The target is a bacterial zinc finger DksA/TraR C4-type domain-containing protein.

Target sequence: MKSINKKRERLAQECRDRLLALKSELINRVREQKKAFSTRPQLTGDEADQTFSIIEEQNLLISQERTQKLLLEIDGALERIVRGTFGICEETEEFIEADRLRLIPWTRLSIEGAEIRDARKKFYAK

Starting nanobody, numbered sequentially along the chain: QVQLVESGGGLVQAGGSLRLSCAASGSISNAEAIGWYRQAPGKQRELVAAIYYVGYILYADSVKGRFTLSRDNAKNTVYLQMNSLKPEDTAVYYCNVWIGGEYWGQGTQVTVSS

Predicted starting complex, target first:
């Protein structure tokens, strides 16, 4: 029991470091996307060039929204580490798989919990 | 809502190769994470490989160097190239996408005979 708690504490520290690194990379990505968008050649002339530019802008906005959502998930996971609730599945109340946390450290759900939520979403989809 | 359909599973001899495909019903170009999980008989489903939004790819230790995850955003498809297959890779392989929530496919069977 004591060695299991120590392993969970070490896992939480590993995940904290990864979450901070991911957060830094996401912030840098947003900065680089804005720089690339603002320095892209301004297209004039035919309608196809104008349509391409509109599509690029829409893709940037979608990408930024996804990044903001992931940043919120990362901050939530960091808060759970501070509170001592990190790595506990919100659906099943059991520990989240260690390998899953190493790869998706922002997750609130074990694989089983994610399956339950997915089934619930499909059942109640409107 | 995103629908995911896996294909490419089958029976293969140890040391062989398979390429799994996961076709999505909509755009996955901005998914927060895309990956593959597997579930062997009598075991819980485990993560195999994932691509994060920033392009970072992680592999489970058991598959590093043998499996390669890739994607084709134009076809809304993600691939798992599986080389040097071992009997312990036998499992149902599931596509998983994190895009405003987590979505699963129905799975494709991979069987590796000795």
């Amino acid at each position: 029991m004591k060695s299991i708690n120590k392993k969970r504490e070490r896992l939480a520290q590993e995940c904290r470091d990864r979450l901070l690194a991911l957060k830094s990379e996401l912030i840098n990505r947003v900065r680089e996307q804005k720089k690339a968008f603002s320095t892209r050649p301004q297209l004039t002339g035919d309608e196809a060039d104008q349509t391409f530019s509109i599509i690029e802008e829409q893709n940037l906005l979608i990408s930024q929204e996804r990044t903001q959502k992931l940043l919120l998930e990362i901050d939530g996971a960091l808060e759970r580490i501070v509170r001592g609730t990190f790595g506990i599945c919100e659906e099943t109340e059991e520990f989240i798989e260690a390998d899953r946390l190493r790869l998706i450290p922002w997750t609130r759900l074990s694989i089983e919990g994610a399956e339950i939520r997915d089934a619930r979403k499909k059942f109640y989809a409107k | 809502q995103v629908q995911l359909v896996e294909s490419g599973g089958g029976l293969v001899q140890a040391g062989g190769s398979l390429r799994l495909s996961c076709a999505a019903s909509g755009s996955i170009s901005n998914a927060e994470a895309i990956g593959w999980y597997r579930q062997a008989p009598g075991k819980q489903r485990e993560l195999v490989a994932a691509i994060y939004y920033v392009g970072y790819i992680l592999y489970a230790d058991s598959v590093k160097g043998r499996f390669t995850l890739s994607r084709d955003n134009a076809k809304n498809t993600v691939y798992l190239q599986m080389n040097s297959l071992k009997p312990e890779d036998t499992a149902v392989y599931y596509c998983n996408v994190w895009i405003g929530g987590e979505y699963w496919g129905q799975g494709t069977q991979v069987t590796v005979s000795s």

All structures and binding changes here are computed predictions, and none has been confirmed by measurement.

## Variant 1: Tyr53Leu

The Tyr53Leu variant's affinity for the target is estimated to be close to that of the parent sequence. In CDR2, Tyr53 packs against the target's Leu26 and hydrogen-bonds to Ser63 and Thr67. Leucine cannot make those bonds, but the variant's position on the target is uncertain, so its contacts cannot explain the tie. Tyr53 stays.

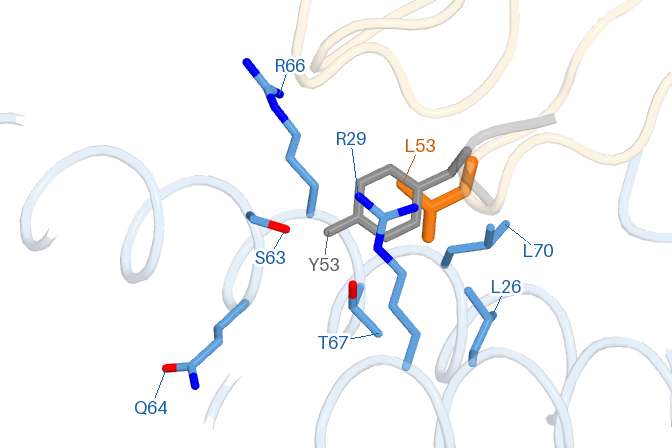
Tyr53Leu near the target's Leu26, Ser63 and Thr67, with the old side chain gray, the new one orange and target residues blue. Only one of the repeated predictions is pictured each time, with dashes for its possible hydrogen bonds; the description keeps to bonds found in a majority of the models.

## Variant 2: Gly101Asn

After Gly101Asn, the binder is predicted to hold on about as tightly as the parent sequence does. Gly101 in CDR3 only grazes the target's Lys121, and asparagine finds no lasting partner. Contacts elsewhere come and go without net benefit, and the edit is dropped.

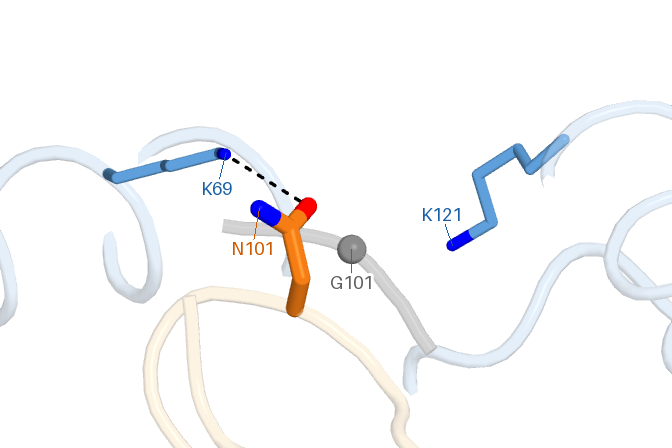
Gly101Asn with the target's Lys69 and Lys121.

## Variant 3: Ile99Ser

The Ile99Ser variant probably binds as strongly as the parent sequence, according to the prediction. Ile99 in CDR3 rests against the target's Arg66, while the smaller serine makes no consistent contact. That packing appears dispensable, though the edit gains nothing and is not kept.

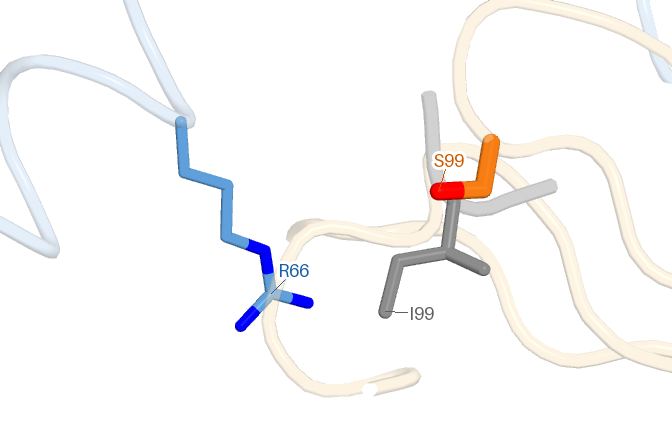
Ile99Ser beside the target's Arg66.

## Variant 4: Tyr56Phe

By the model's reckoning, the Tyr56Phe variant is as good a binder as the parent sequence. Tyr56 in CDR2 has no regular partner, and phenylalanine merely brushes the target's Arg18. The binder's Tyr52 also loses its hydrogen bonds to the target backbone, at no evident cost. The parent sequence stands.

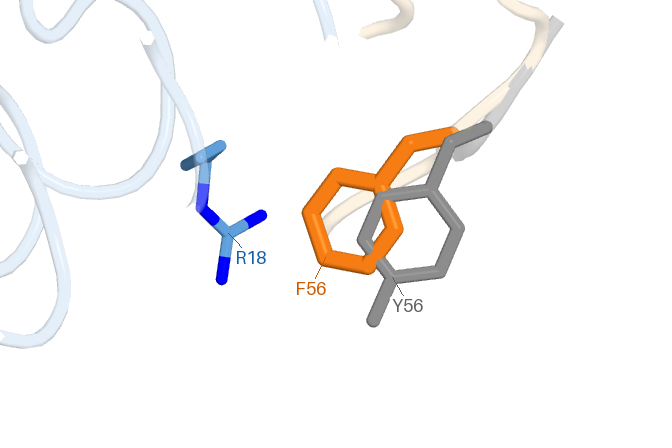
Tyr56Phe beside the target's Arg18.

## Variant 5: Glu102Gln

Predicted affinity for the target after Glu102Gln is reduced. Glu102 in CDR3 forms a salt bridge with the target's Arg100 and a backbone hydrogen bond to Lys121. The variant has no reliable pose, but glutamine is nearly the same shape without the charge, so the lost salt bridge is the likely cause. Glu102 stays.

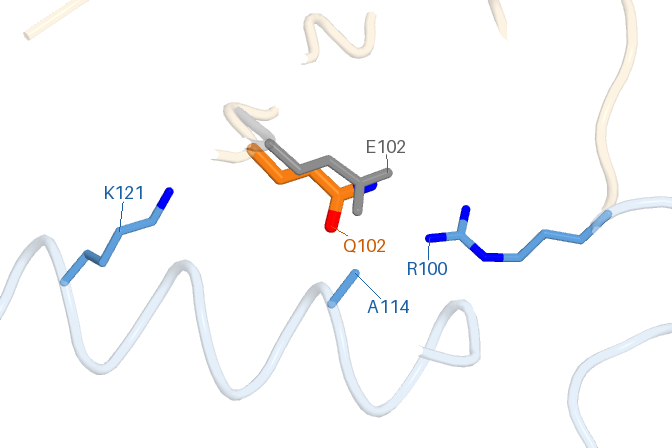
Glu102Gln with the target's Arg100, Ala114 and Lys121.

## Variant 6: Tyr52Ile, Glu102Val and Tyr103Asp

With Tyr52Ile, Glu102Val and Tyr103Asp, affinity is estimated to be lower than that of the parent sequence. Tyr52 in CDR2 lies against the target's Leu103, Ile104 and Trp106, while the binder's Tyr103 in CDR3 skims Asp118 and Lys121. Valine cannot replace Glu102's salt bridge, which makes it a suspect. However, the complex is not confidently placed and the edits cannot be separated. None is kept.

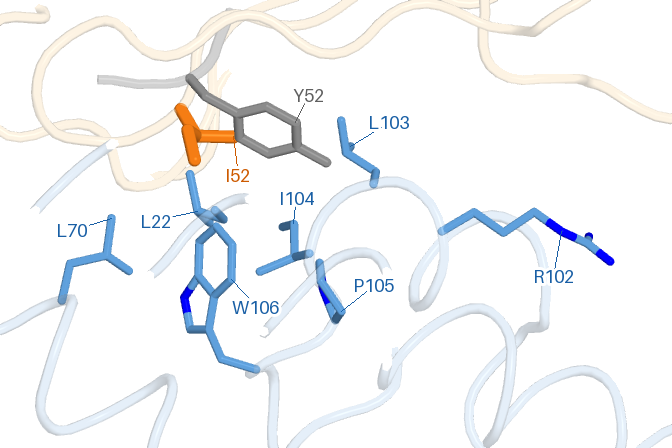
Tyr52Ile with the target's Leu22, Leu103, Ile104 and Trp106.

## Variant 7: Tyr52Ile

After Tyr52Ile alone, the binder is expected to grip the target more tightly than the parent sequence does. Isoleucine keeps the packing on the target's Leu103 but gives up tyrosine's backbone hydrogen bonds and its contacts with Ile104 and Trp106. These losses do not explain the gain, although a smaller side chain may fit more easily. The result suggests that the previous variant suffered from its CDR3 edits. This becomes the parent sequence.

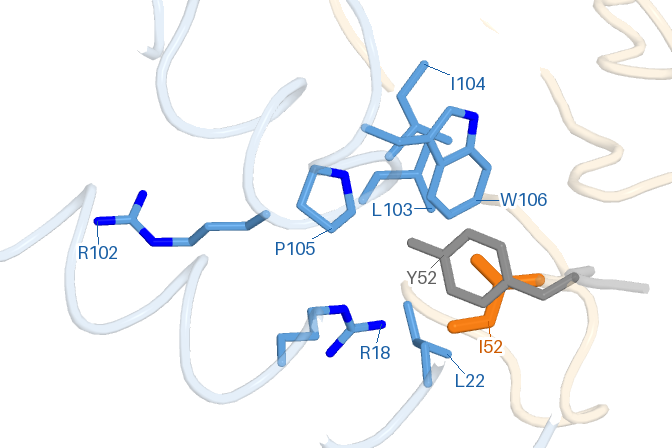
Tyr52Ile with the target's Arg18, Leu103, Ile104 and Trp106.

## Variant 8: Leu58Ile, Trp98Ser and Ile99Arg

The variant with Leu58Ile, Trp98Ser and Ile99Arg is predicted to bind far less strongly. In the parent sequence, Leu58 in CDR2 touches the target's Leu103, and Trp98 and Ile99 in CDR3 meet Trp106 and Arg66. Serine removes a large aromatic surface, and arginine may be repelled by Arg66. With no dependable pose and several edits at once, the cause stays open. All are discarded.

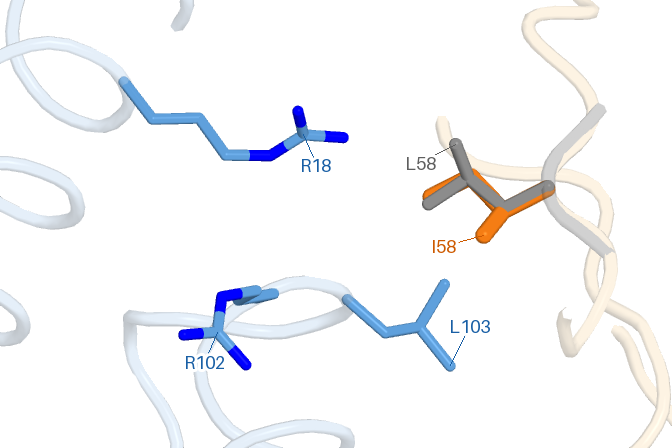
Leu58Ile with the target's Arg18, Arg102 and Leu103.

## Variant 9: Glu32Asp, Tyr53Ser and Gly100Ile

The model rates the variant with Glu32Asp, Tyr53Ser and Gly100Ile level with the parent sequence. Asp32 in CDR1 packs on the target's Leu70 and Trp106, as glutamate does. Ser53 trades tyrosine's contacts with Leu26 and Thr67 for a backbone hydrogen bond to Arg29. Ile100 in CDR3 reaches Arg66 and Lys69, where glycine has no steady contact. Gains and losses may cancel, and nothing carries forward.

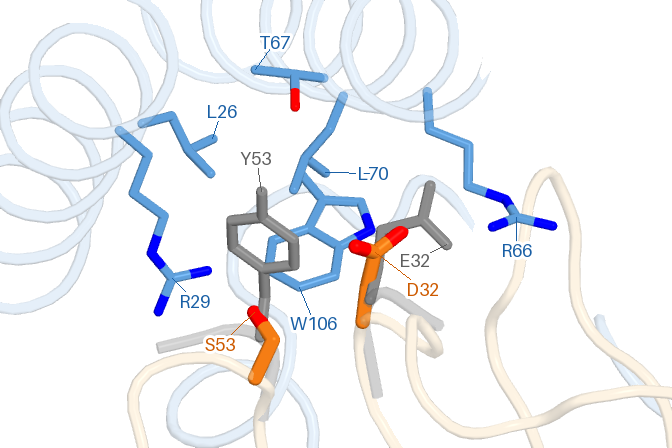
Glu32Asp and Tyr53Ser with the target's Leu26, Arg29, Thr67, Leu70 and Trp106.

## Variant 10: Trp98Gln

Computed affinity after Trp98Gln is essentially unchanged. Tryptophan packs against the target's Trp106, whereas glutamine makes only glancing contact with it and Ile104. New hydrogen bonds from the binder's Ser29 backbone to the target's Arg66, and from Tyr56 to Glu25, may compensate. Trp98 is retained, though its ring seems not to be essential.

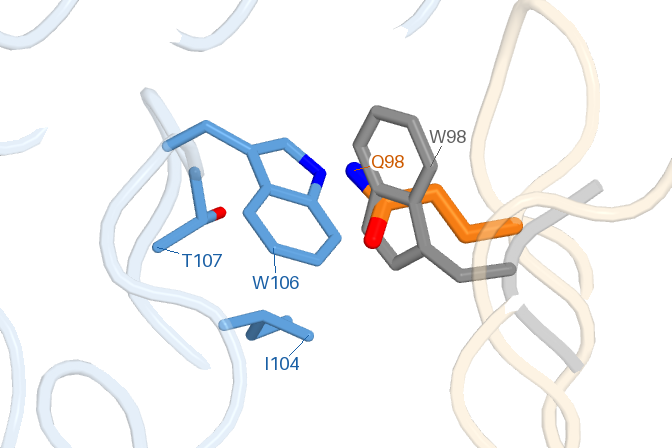
Trp98Gln with the target's Ile104, Trp106 and Thr107.

## Variant 11: Glu32Gln

The Glu32Gln variant's estimated affinity is close to that of the parent sequence. Both side chains lie against the target's Leu70 and Trp106, so the charge seems to matter little on this hydrophobic patch. The binder's Asn30 gains a hydrogen bond to the target's Ser63 without a clear benefit, and the edit is left out.

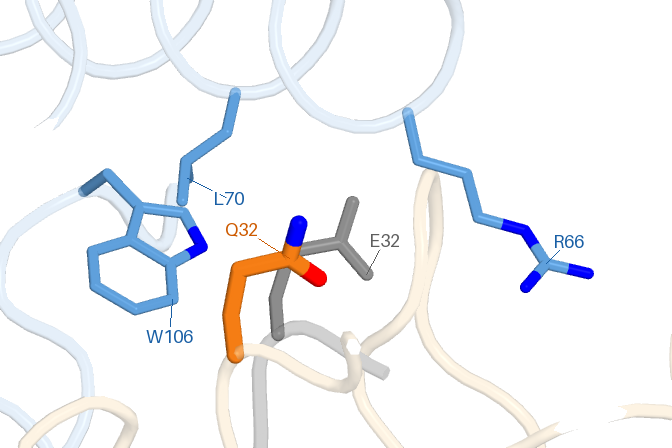
Glu32Gln with the target's Arg66, Leu70 and Trp106.

## Variant 12: Tyr53Asp

After Tyr53Asp, the binder is modelled as holding on more tightly than the parent sequence does. Tyrosine's packing on the target's Leu26 and hydrogen bond to Thr67 give way to a salt bridge with Arg29. Neither leucine nor serine (tried alongside other edits) brought a gain here, so the negative charge is the likely advantage. Asp53 joins Ile52 in the parent sequence.

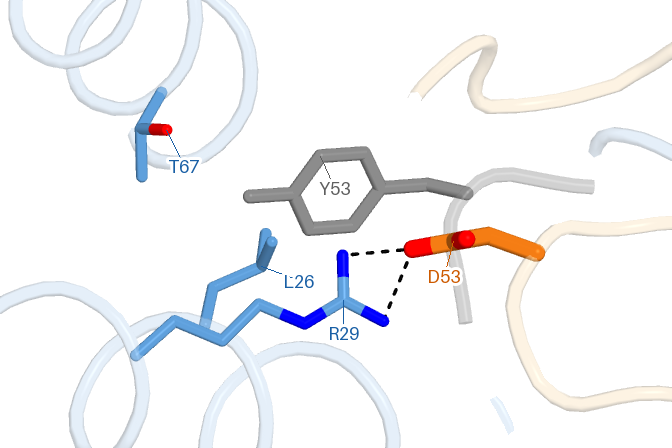
Tyr53Asp with the target's Leu26, Arg29 and Thr67.

## Variant 13: Ala50Ser

The Ala50Ser variant probably binds less strongly, by the model's estimate. Position 50 in CDR2 packs against the target's Leu103 with either residue, so the contacts alone do not account for the drop. Placing a hydroxyl against leucine may cost it water without offering a hydrogen bond in return. Ala50 stays.

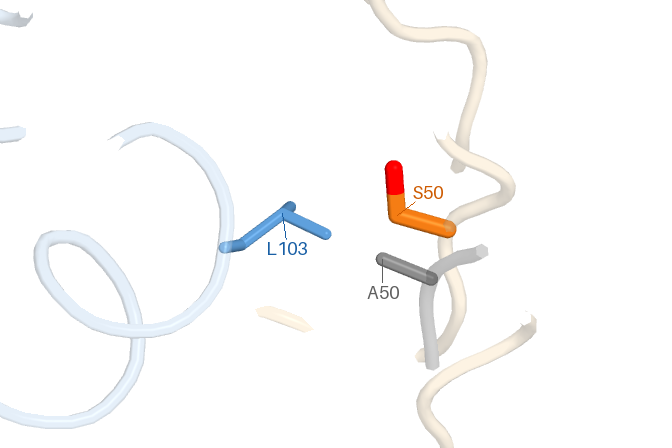
Ala50Ser beside the target's Leu103.

## Variant 14: Ala33Leu, Asp53Tyr and Ile99Asp

By the model's reckoning, Ala33Leu, Asp53Tyr and Ile99Asp together make a much weaker binder than the parent sequence. Ala33 in CDR1 sits against the target's Leu103, where leucine could be too bulky. Tyr53 forfeits the salt bridge to Arg29, and Asp99 replaces the side chain that packs on Arg66. The binding mode is unresolved and no single edit can be blamed. The set is dropped.

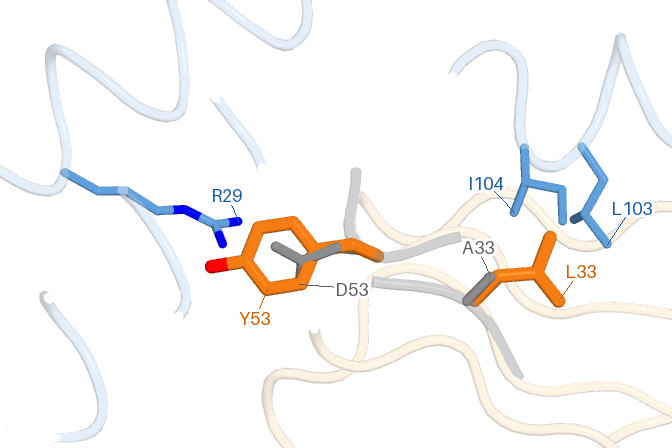
Asp53Tyr and Ala33Leu with the target's Arg29, Leu103 and Ile104.

## Variant 15: Glu32Tyr

Predicted affinity after Glu32Tyr is improved. Tyrosine keeps the contacts with the target's Leu70 and Trp106, extends to Leu26 and hydrogen-bonds to Thr67. It thus picks up the partners that Tyr53 once had. An aromatic ring plausibly covers this hydrophobic patch better than glutamate, aspartate or glutamine can. Tyr32 enters the parent sequence.

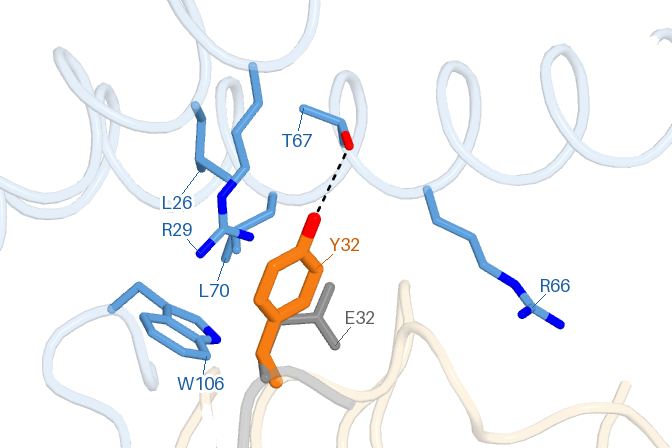
Glu32Tyr with the target's Leu26, Thr67, Leu70 and Trp106.

## Variant 16: Ser27Asp, Asn30Tyr and Asp53Gln

With Ser27Asp, Asn30Tyr and Asp53Gln, affinity is estimated to fall below that of the parent sequence. Ser27 and Asn30 in CDR1 touch the target's Arg66 only lightly, and their replacements do no more. Gln53 relieves a like-charge approach to the target's Glu25 but exchanges the Arg29 salt bridge for faint contacts. That loss is a plausible cause, though it is not isolated. The parent sequence stands.

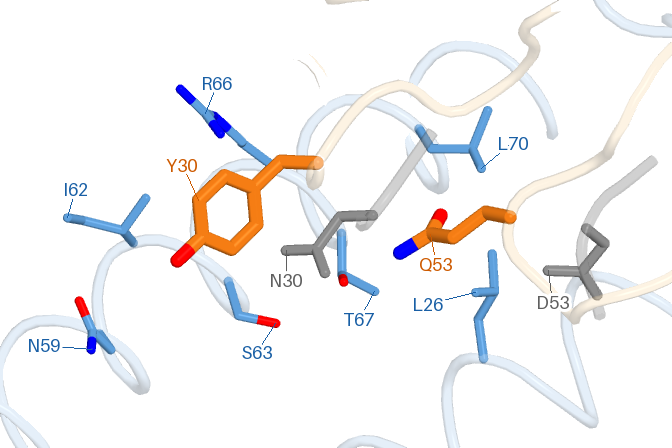
Asp53Gln and Asn30Tyr with the target's Leu26, Ser63, Arg66, Thr67 and Leu70.

## Variant 17: Ile52Glu, Val54Asn and Gly100Ser

After Ile52Glu, Val54Asn and Gly100Ser, the binder is predicted to hold the target more tightly than the parent sequence does. Glu52 preserves the packing on the target's Leu103 and adds a salt bridge to Arg18. Asn54 in CDR2 loses valine's marginal contacts with Glu25 and Arg29. Ser100 packs on Arg66 and Lys69, where glycine only brushes Lys69. The new charge pair and added packing could both help, but their shares are unknown. All three edits carry forward.

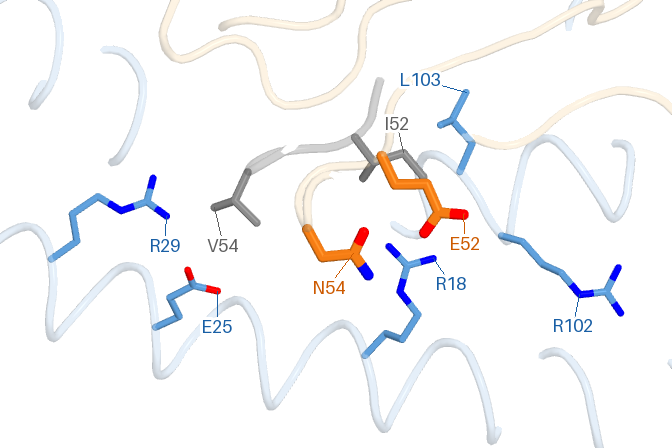
Ile52Glu and Val54Asn with the target's Arg18, Glu25, Arg29 and Leu103.

## Variant 18: Glu102Gln

In this new background, the Glu102Gln variant is expected to bind much less strongly than the parent sequence. Glutamate again pairs with the target's Arg100, and without its charge the model finds no convincing pose. The gains elsewhere apparently cannot substitute for this salt bridge, so Glu102 stays.

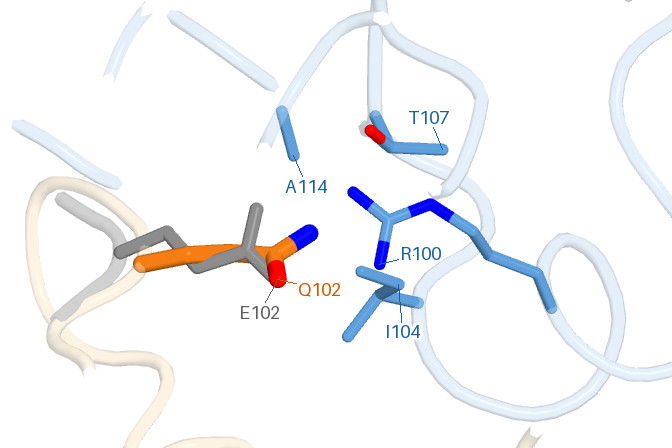
Glu102Gln with the target's Arg100, Ile104, Thr107 and Ala114.

## Final design and target preferences

Variant 17 is the best overall, with a confidently modelled interface and far better predicted binding than the starting nanobody. Relative to the start, it carries Glu32Tyr, Tyr52Glu, Tyr53Asp, Val54Asn and Gly100Ser.

Final sequence: QVQLVESGGGLVQAGGSLRLSCAASGSISNAYAIGWYRQAPGKQRELVAAIEDNGYILYADSVKGRFTLSRDNAKNTVYLQMNSLKPEDTAVYYCNVWISGEYWGQGTQVTVSS

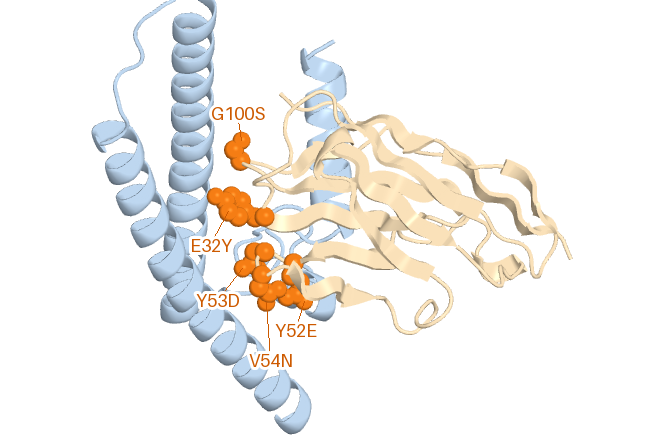
The whole final complex, with the target pale blue, the binder pale orange and side chains that differ from the start as orange spheres.

The predictions favor acidic side chains facing the target's Arg100 and the region of Arg18 and Arg29. The binder's Glu102, paired with Arg100, has the clearest support. Asp53 helps on its own, first pairing with Arg29 and, in the final complex, joining Glu52 at Arg18. Glu52 is supported only as part of a combination.

On the hydrophobic surfaces, the predictions favor tyrosine at binder position 32, covering the target's Leu26, Leu70 and Trp106 and bonding to Thr67, and a small nonpolar residue at position 50 against Leu103. Framework residues Tyr37, Arg45 and Trp104 also contact the target, around Ile111 to Asp118, but are untested. Binder positions 56, 98, 99 and 101 each tolerate the single edit tried there, although combinations that alter 99 alongside 98 or 33 fare very poorly. The changes to avoid, on these predictions, are removing the negative charge at 102 or 53 and putting a hydroxyl at 50.